Designing a minibinder against PqqD

The target is coenzyme PQQ synthesis protein D (PqqD) from Actinomycetes.

Target sequence: MSFTLARHVTRSATEGGMVLLDERSGRYWQLNATGATVLEALLDTGDEALAAAALRERCPSAGDRAERDVGRLVAMLRDAGLVVS

Starting binder: DSAYLFEFVRDPDDPNVYHGRPPPGEPDAFSAELIIRPDPDSDRYTLTVKVFADGTVTESTRRLSADEIDALRDPKAFAALLGAFEEADLALLR

Backbone model:
């Protein structure tokens, strides 16, 4: 299964991150630059381990927390109805 | 430095105000208000950003360009505008 944005969600890249628009609810969701990096890796690969590697590359201080932080972001995105996986 | 997700919701009573907060279930480390109003001394609009963190309010105000004012009418253009404003202002909290 691939990792994709929900069909009612539009993304807009920004200099410092990404904004997701939920077109059904009219709500806006901002990811910071680190969150945008993780989401882009997930959309490109569908692989949380590769997304964690991308997180470590951007933020070496993440270290051993990277897999947990990716999993937490994925859970938040799913709970908000922004992604399908 | 951590990845985060932040929600902005339009105020139900004031169309010029948006409220920013972490998603439900995350700690409420900070919240924000965006206020878009006509400038009483000019033909322009202003954007005021208030950030509420640790009992403190940080506030900044700037004028909107014509492109930014036009973006207020298009939800997709507004999403891009919101990201450009909020990243700069929210970076002061990190």

Nothing here has been tested in an assay; every structure and every effect on binding is a model's prediction.

1. Q: Where does the F8D, P75R, L90I mutant stand in predicted binding against the incumbent, for now the starting design?
A: Behind it. In the incumbent, the binder's Phe8 pairs its backbone with the target's Tyr28, helical Pro75 rests against target Leu21, and Leu90 only grazes target Gln30. The mutant cannot be placed reliably, so its contacts are unknown. Aspartate is a poor strand former and arginine is far longer than proline, so either could be responsible.

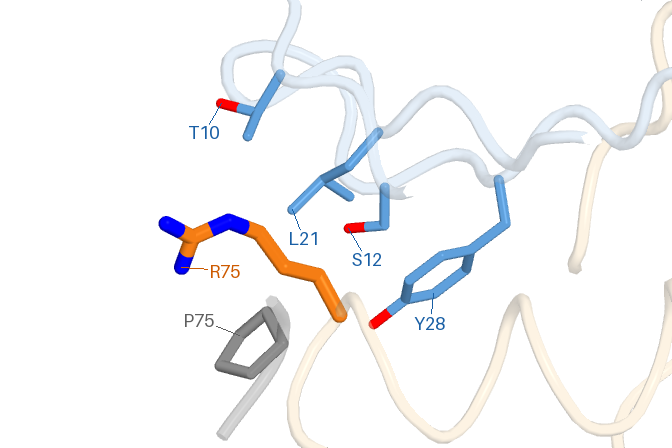
P75R laid onto the earlier pose near target Thr10, Ser12, Leu21 and Tyr28, with the old side chain gray, the new one orange and target residues blue. Each close-up shows one of several predicted models, with close polar atoms joined by dashes; only those that persist from model to model count as bonds in the text.

2. Q: Do L5F, E7I and L82N improve predicted binding?
A: No, they make it worse. The binder's Leu5, in its first strand, normally nestles among the target's Trp29, Leu31, Met76, Leu77 and Leu82, while Glu7 forms a salt bridge with target Arg27. Isoleucine cannot make that bridge, and asparagine is a polar substitute for the binder's own Leu82 against target Tyr28. No dependable pose emerges.

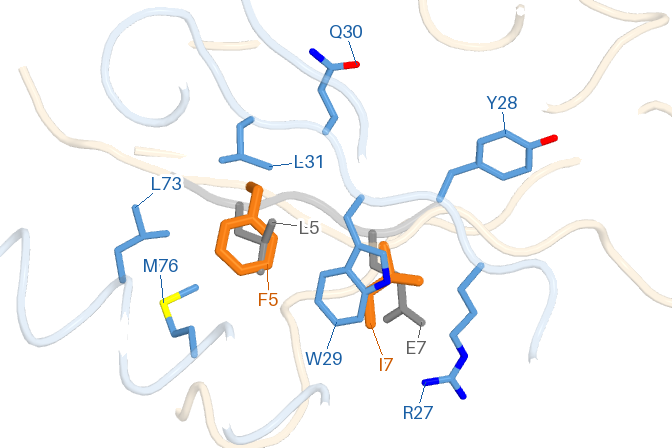
L5F and E7I near target Arg27, Trp29, Leu31 and Met76.

3. Q: What is the predicted consequence of A3K, L5Y and E7S?
A: Reduced binding, with an uncertain pose. Lysine puts a long, charged chain where the binder's Ala3 meets target Thr34, tyrosine brings a hydroxyl to Leu5's greasy site, and serine gives up the charge that pairs with target Arg27. Any of these might do the harm.

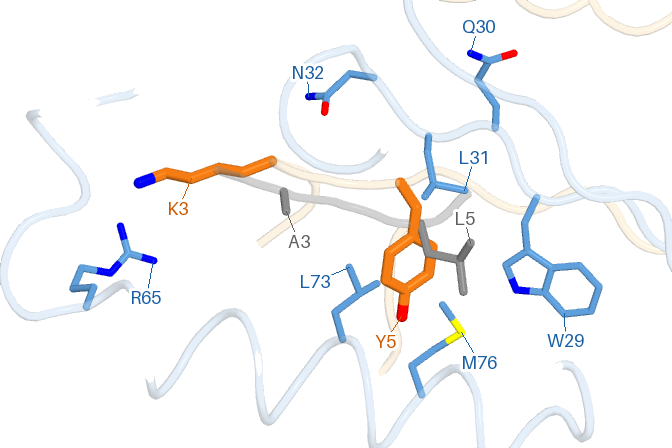
L5Y and A3K near target Trp29, Leu31, Asn32 and Arg65.

4. Q: How does the Y4W, E7K, K76L, R94V mutant compare with the incumbent?
A: It is predicted to trail, and its placement is unresolved. The binder's Tyr4 holds target Asn32 through backbone hydrogen bonds, which tryptophan could in principle keep. Lys76 lies against target Thr10, and Arg94 is peripheral. E7K is a natural suspect, since it would set a positive charge opposite target Arg27.

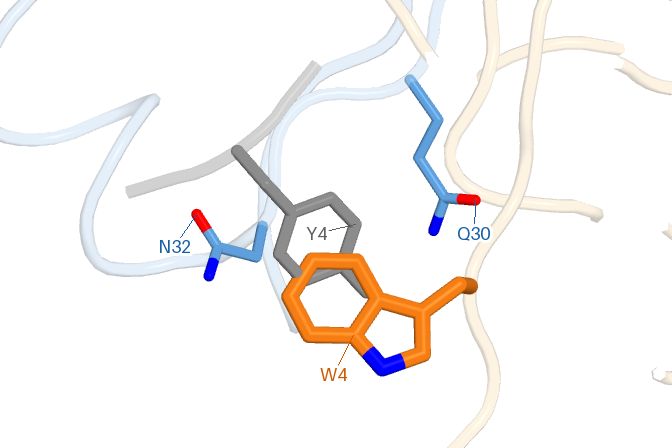
Y4W laid onto the earlier pose beside target Gln30 and Asn32.

5. Q: Are F6S, E26D and A84R expected to help binding?
A: No, they hurt it, and the model finds no convincing pose. The binder's Phe6 pairs its backbone with target Gln30, and serine may support that strand less well. Aspartate shortens the reach of loop residue Glu26, which bridges to target Arg72. Ala84 merely brushes target Thr14, but arginine needs much more room.

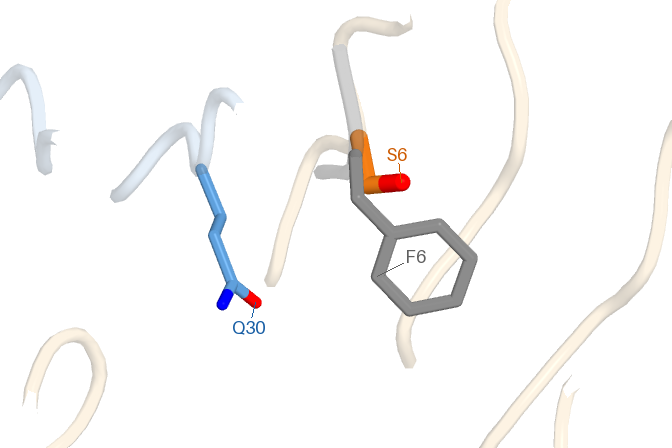
F6S beside target Gln30.

6. Q: What do A3P, F8Y and A91L mean for computed binding?
A: Enhanced binding, and this mutant becomes the incumbent. Where the binder's Ala3 met only target Thr34, Pro3 also reaches Leu55, Asp69 and Leu73, and its backbone hydrogen-bonds to Arg72. The compact ring plausibly fills this site while stiffening the binder's N-terminus. Tyr8 keeps the pairing with target Tyr28 and adds contact with Gln30. Leu91 has no lasting contact. The swaps arrive together, so none can claim the gain alone.

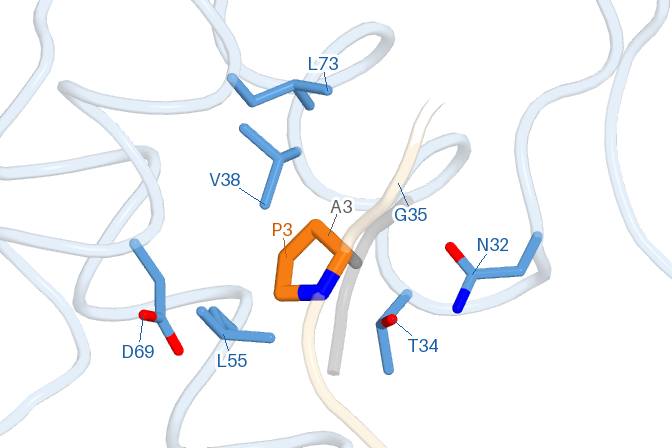
A3P among target Thr34, Leu55, Asp69 and Leu73.

7. Q: Where does the L5F, E7G, Y8D, G83W mutant rank in predicted binding?
A: Far behind the incumbent, with no trustworthy pose. Glycine and aspartate both tend to weaken strands, and here they remove the binder's side chains that meet target Arg27 and Gln30. Phenylalanine enlarges the hydrophobic anchor at position 5, and tryptophan may crowd the spot where the binder's Gly83 skims target Thr14, Val19 and Gln30.

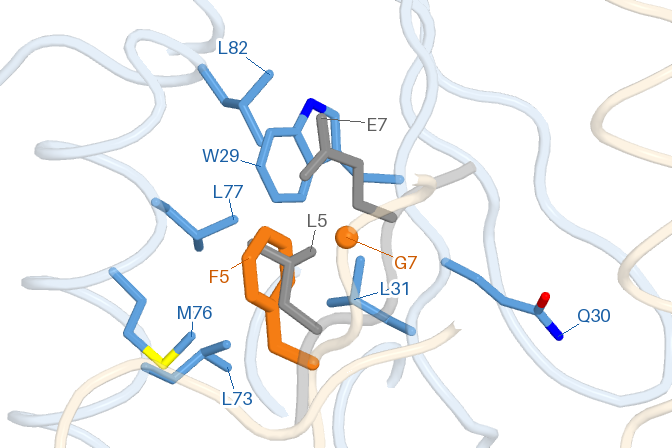
L5F and E7G near target Trp29, Leu31, Met76 and Leu77.

8. Q: Do E7R, Y8M and A79E strengthen predicted binding?
A: No, they make it much worse. The binder's Arg7 would face like-charged target Arg27, Met8 lacks the ring that lay against target Gln30, and Glu79 brings charge to where a small alanine met target Val19 and Tyr28. With the pose undetermined, these remain inferences.

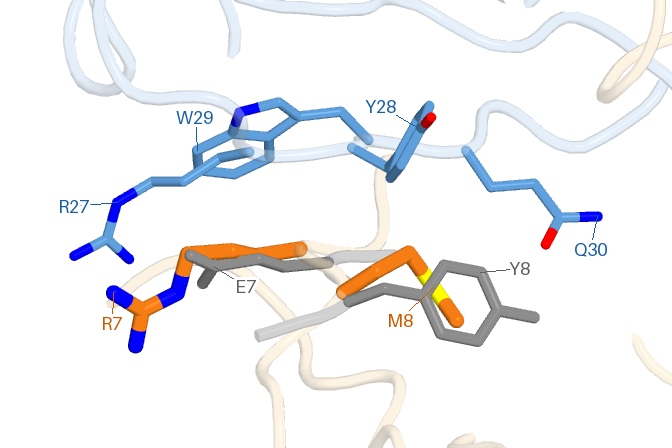
E7R and Y8M near target Arg27, Tyr28, Trp29 and Gln30.

9. Q: What is the expected effect of P3L, F78I and E87D?
A: Reduced binding. The binder's Leu3 gains target Gly35 and Val38 but loses Leu73 and the hydrogen bond to Arg72. Ile78 still meets target Tyr28, while Asp87 gives up faint contacts. Elsewhere, the binder's Tyr8 and Val9 gain contacts, but Asp1 loses its bond to target Thr34 and Leu5 slips off target Leu82. The N-terminus may sit less well, though losing the ring at position 78 could also matter.

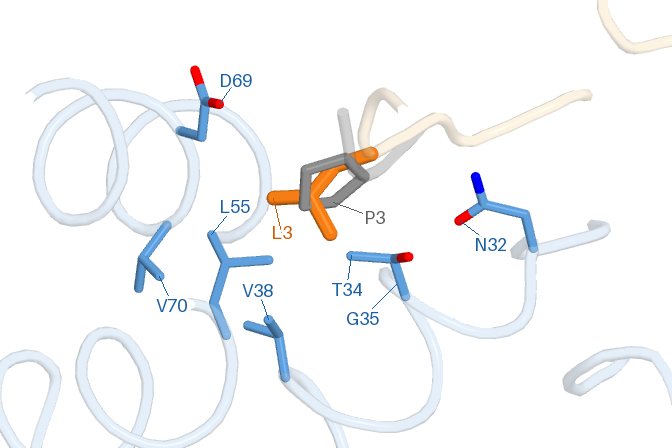
P3L among target Thr34, Gly35, Val38, Leu55 and Asp69.

10. Q: Where does the Y4T, Y8E mutant stand relative to the incumbent?
A: Far behind in predicted binding, and it cannot be docked with confidence. The binder's two tyrosines pair their backbones with target Asn32 and Tyr28. Threonine and glutamate have the same backbone groups, so the result suggests that at least one ring matters, for contact or for holding the binder's shape.

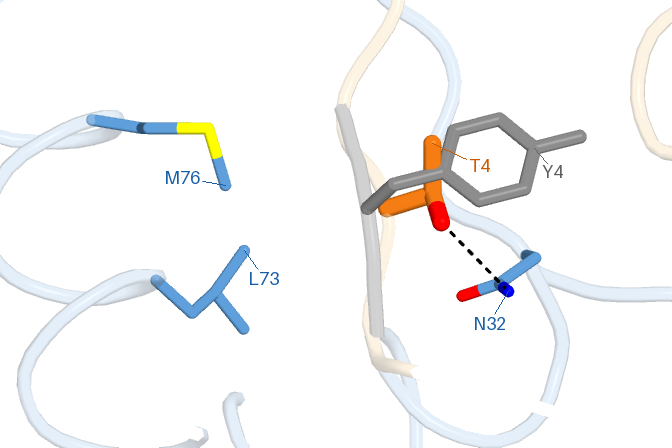
Y4T near target Asn32, Leu73 and Met76.

11. Q: Do L5A, A80K, L82F and E86Y improve modelled binding?
A: No, they worsen it greatly, and no reliable pose remains. Alanine would leave much of the binder's Leu5 site empty. In the binder's helices, Lys80 adds bulk near target Ser12 and Thr14, Phe82 adds bulk against Tyr28, and Tyr86 replaces a glutamate that hydrogen-bonds to Gln30. The blame cannot be divided.

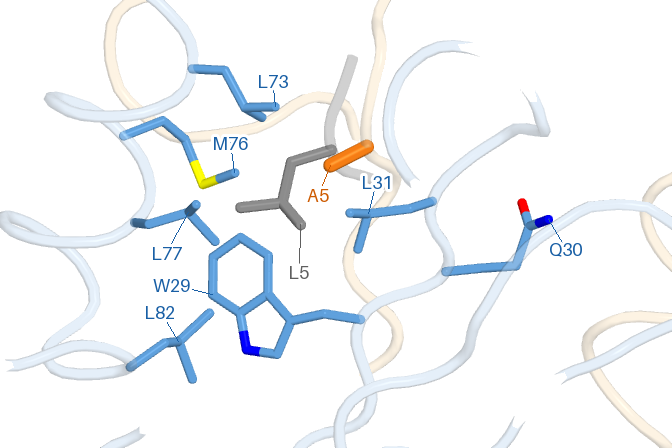
L5A among target Trp29, Leu31, Met76, Leu77 and Leu82.

12. Q: What is the predicted consequence of L5F and K76Q?
A: Reduced binding. The binder's Phe5 still meets target Trp29, Leu31, Met76 and Leu77, but not Leu82. The ring can evidently be accommodated, so it may not by itself explain the earlier lost poses. The binder's Gln76 only skims target Thr10 and its neighbours, and forfeits lysine's salt bridge to Glu23. Either a poorer fit or the lost charge could account for the decline.

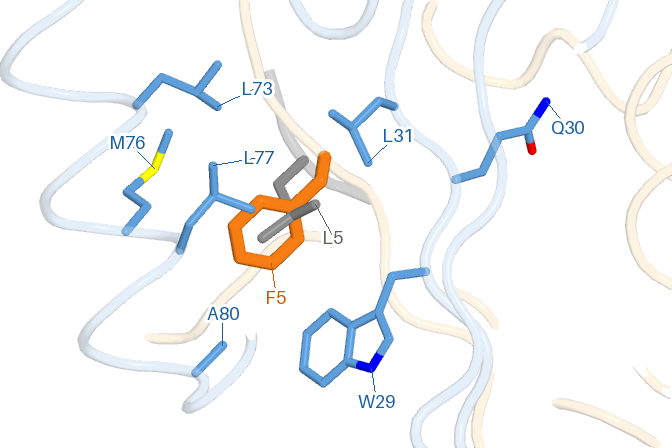
L5F among target Trp29, Leu31, Met76 and Leu77.

13. Q: How does the D1S, F6L, L47V, A88L mutant rank against the incumbent?
A: Ahead in predicted binding, and it takes over. The binder's Ser1 and Leu6 keep their predecessors' backbone bonds to target Thr34 and Gln30, so position 6 does not require a ring. Val47 stays off the interface, Leu88 just reaches target Gln30, and Pro3 adds target Gly35. Such small changes do not clearly explain the gain.

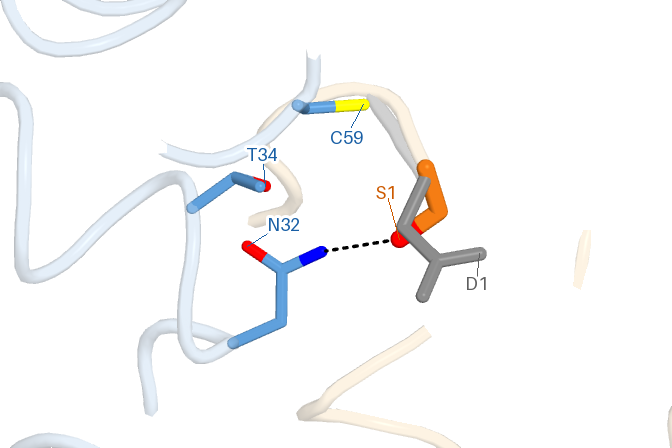
D1S near target Asn32, Thr34 and Cys59.

14. Q: Are S2R, P23A and D74P predicted to improve binding?
A: Yes, by a large margin, making this the incumbent. The binder's Pro74 meets target Leu21, where aspartate had no steady contact, and loop residue 23 shifts from target Met76 to Trp29. Binder Tyr8 and Tyr18 gain contact with target Tyr28, and Val9 with Arg27, suggesting a closer overall fit. Arg2 keeps the backbone bonds to target Asn32 and Thr34, but loses serine's bond to Arg65 and sits near like-charged Arg72, so it need not be helping.

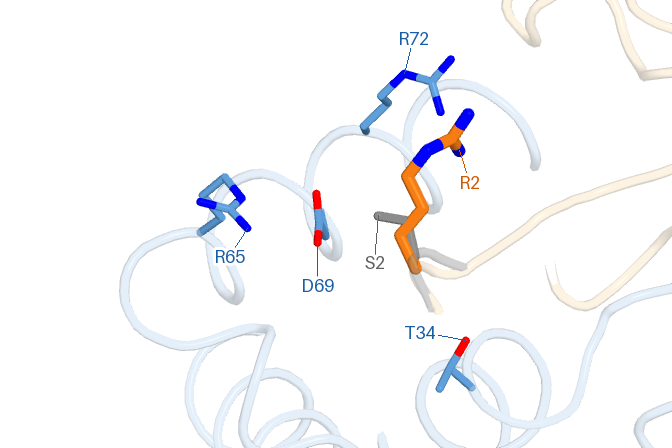
S2R near target Thr34, Arg65, Asp69 and Arg72.

15. Q: What do H19Y, F78M and F85L do to computed binding?
A: They reduce it sharply. The binder's Phe78 spans target Val19 and Tyr28, whereas Met78 keeps only Tyr28. Binder Val9, Pro74 and Pro75 also lose their respective contacts with target Arg27, Leu21 and Arg11. Tyr19 makes no steady contact and Leu85 only grazes target Gln30, so any effect of theirs is probably indirect.

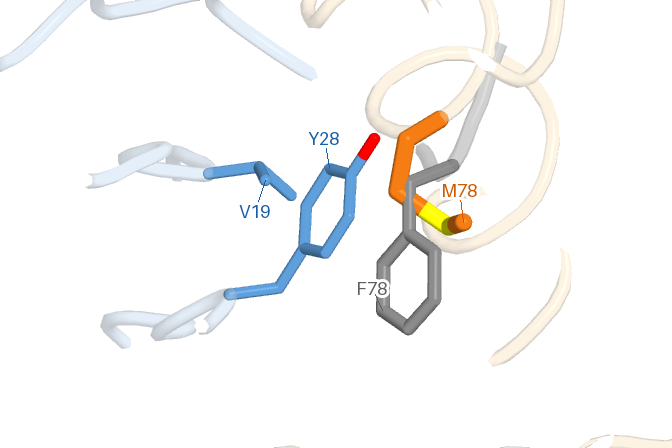
F78M beside target Val19 and Tyr28.

16. Q: Where does the P75A, F78M mutant stand in predicted binding?
A: Far behind the incumbent. The binder's Pro75 covers target Arg11, Ser12 and Leu21, but the smaller alanine retains only Arg11. Met78 reaches both target Val19 and Tyr28 this time, and binder Tyr8 regains Gln30, yet Pro74 again leaves Leu21. The start of this binder helix seems to lose its seating.

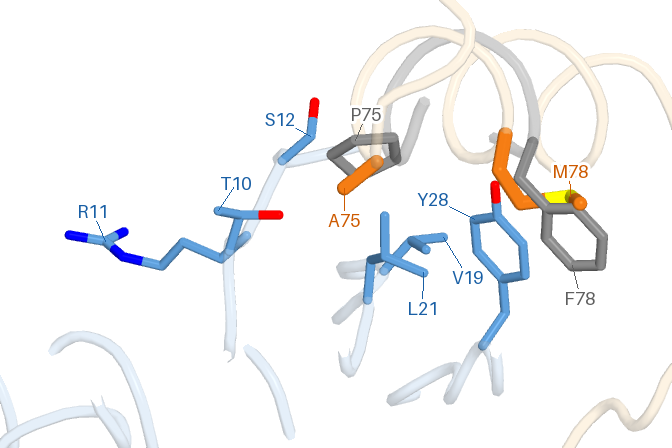
P75A and F78M near target Arg11, Ser12, Val19, Leu21 and Tyr28.

17. Q: Do F78M and L81A improve predicted binding?
A: No, they make it far worse. The binder's Met78 keeps phenylalanine's partners, position 81 stays off the target, and Tyr8 picks up target Gln30. However, binder Pro74 loses target Leu21, and Pro75 loses Arg11 and Ser12. Every F78M mutant falls far behind and loses that Pro74 contact, which suggests that the rigid ring positions the helix better than flexible methionine, although the swap is never tested alone.

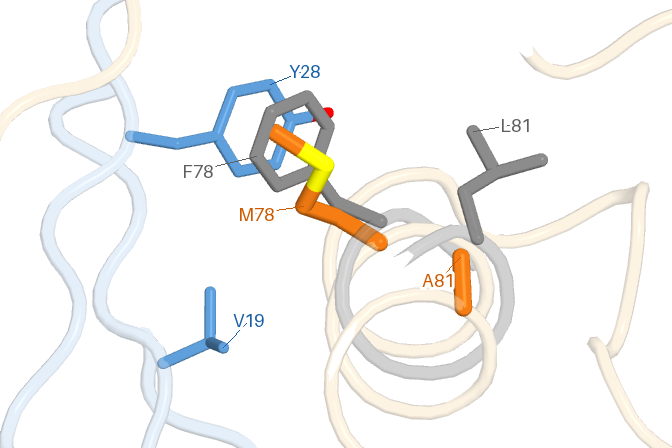
F78M, from the mutant also carrying L81A, beside target Val19 and Tyr28.

18. Q: What is the predicted consequence of A32I and T56R?
A: Enhanced binding, and both swaps are kept. These binder strand positions have no steady target contact before or after. Binder Tyr8 gains target Gln30 while Pro75 loses Ser12, which hardly explains the result. Isoleucine favors strands more than alanine does, so a steadier fold is one possibility.

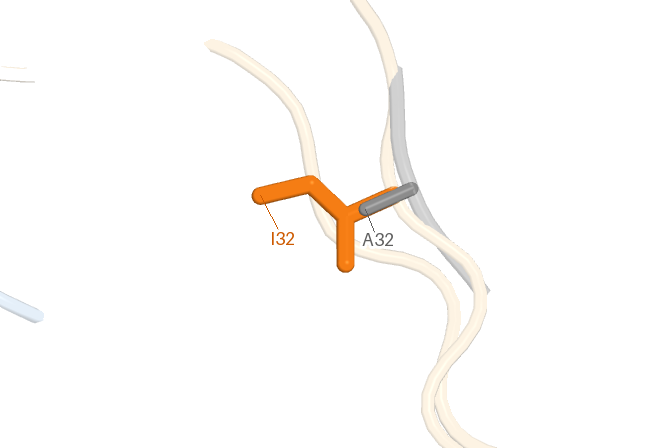
A32I, with no target residue close enough to be drawn.

That last mutant is the best design overall. It combines the swaps from trials 6, 13, 14 and 18, has a confidently modelled interface, and is predicted to bind far better than the starting design.

Final binder: SRPYLLEYVRDPDDPNVYHGRPAPGEPDAFSIELIIRPDPDSDRYTVTVKVFADGRVTESTRRLSADEIDALRPPKAFAALLGAFEELDLLLLR

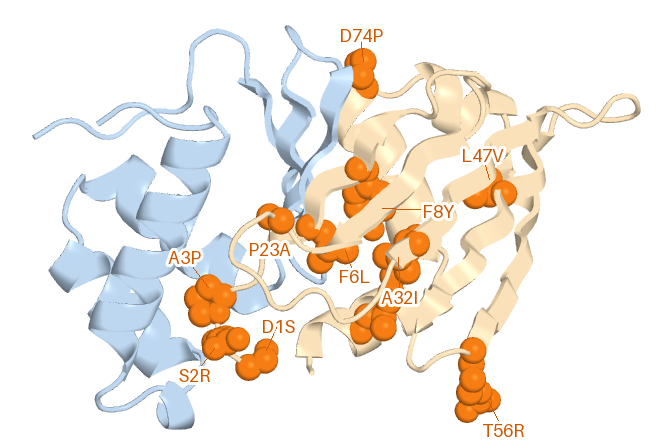
The final complex, with the target pale blue, the binder pale orange and side chains that differ from the start as orange spheres.

What does PqqD want from a binder? The predictions favor backbone pairing of binder residues 4, 6 and 8 with target Asn32, Gln30 and Tyr28, with tyrosines at 4 and 8 and a hydrophobic residue at 6. They favor compact proline at 3, against target Thr34, Leu55 and Leu73, and leucine at 5, among Trp29, Leu31, Met76 and Leu77. Glutamates at 7 and 26 complement target Arg27 and Arg72. Around the binder's contacting helix, they favor prolines at 74 and 75 near target Leu21, phenylalanine at 78 over Val19 and Tyr28, and small alanine at 79.

The predictions argue against removing or reversing the charge at binder position 7, placing an acid at 8, resizing Leu5, or trading the ring at 78 for an aliphatic chain. Because every mutant combines several swaps, these preferences are inferred from groups of changes and remain unproven for any single residue.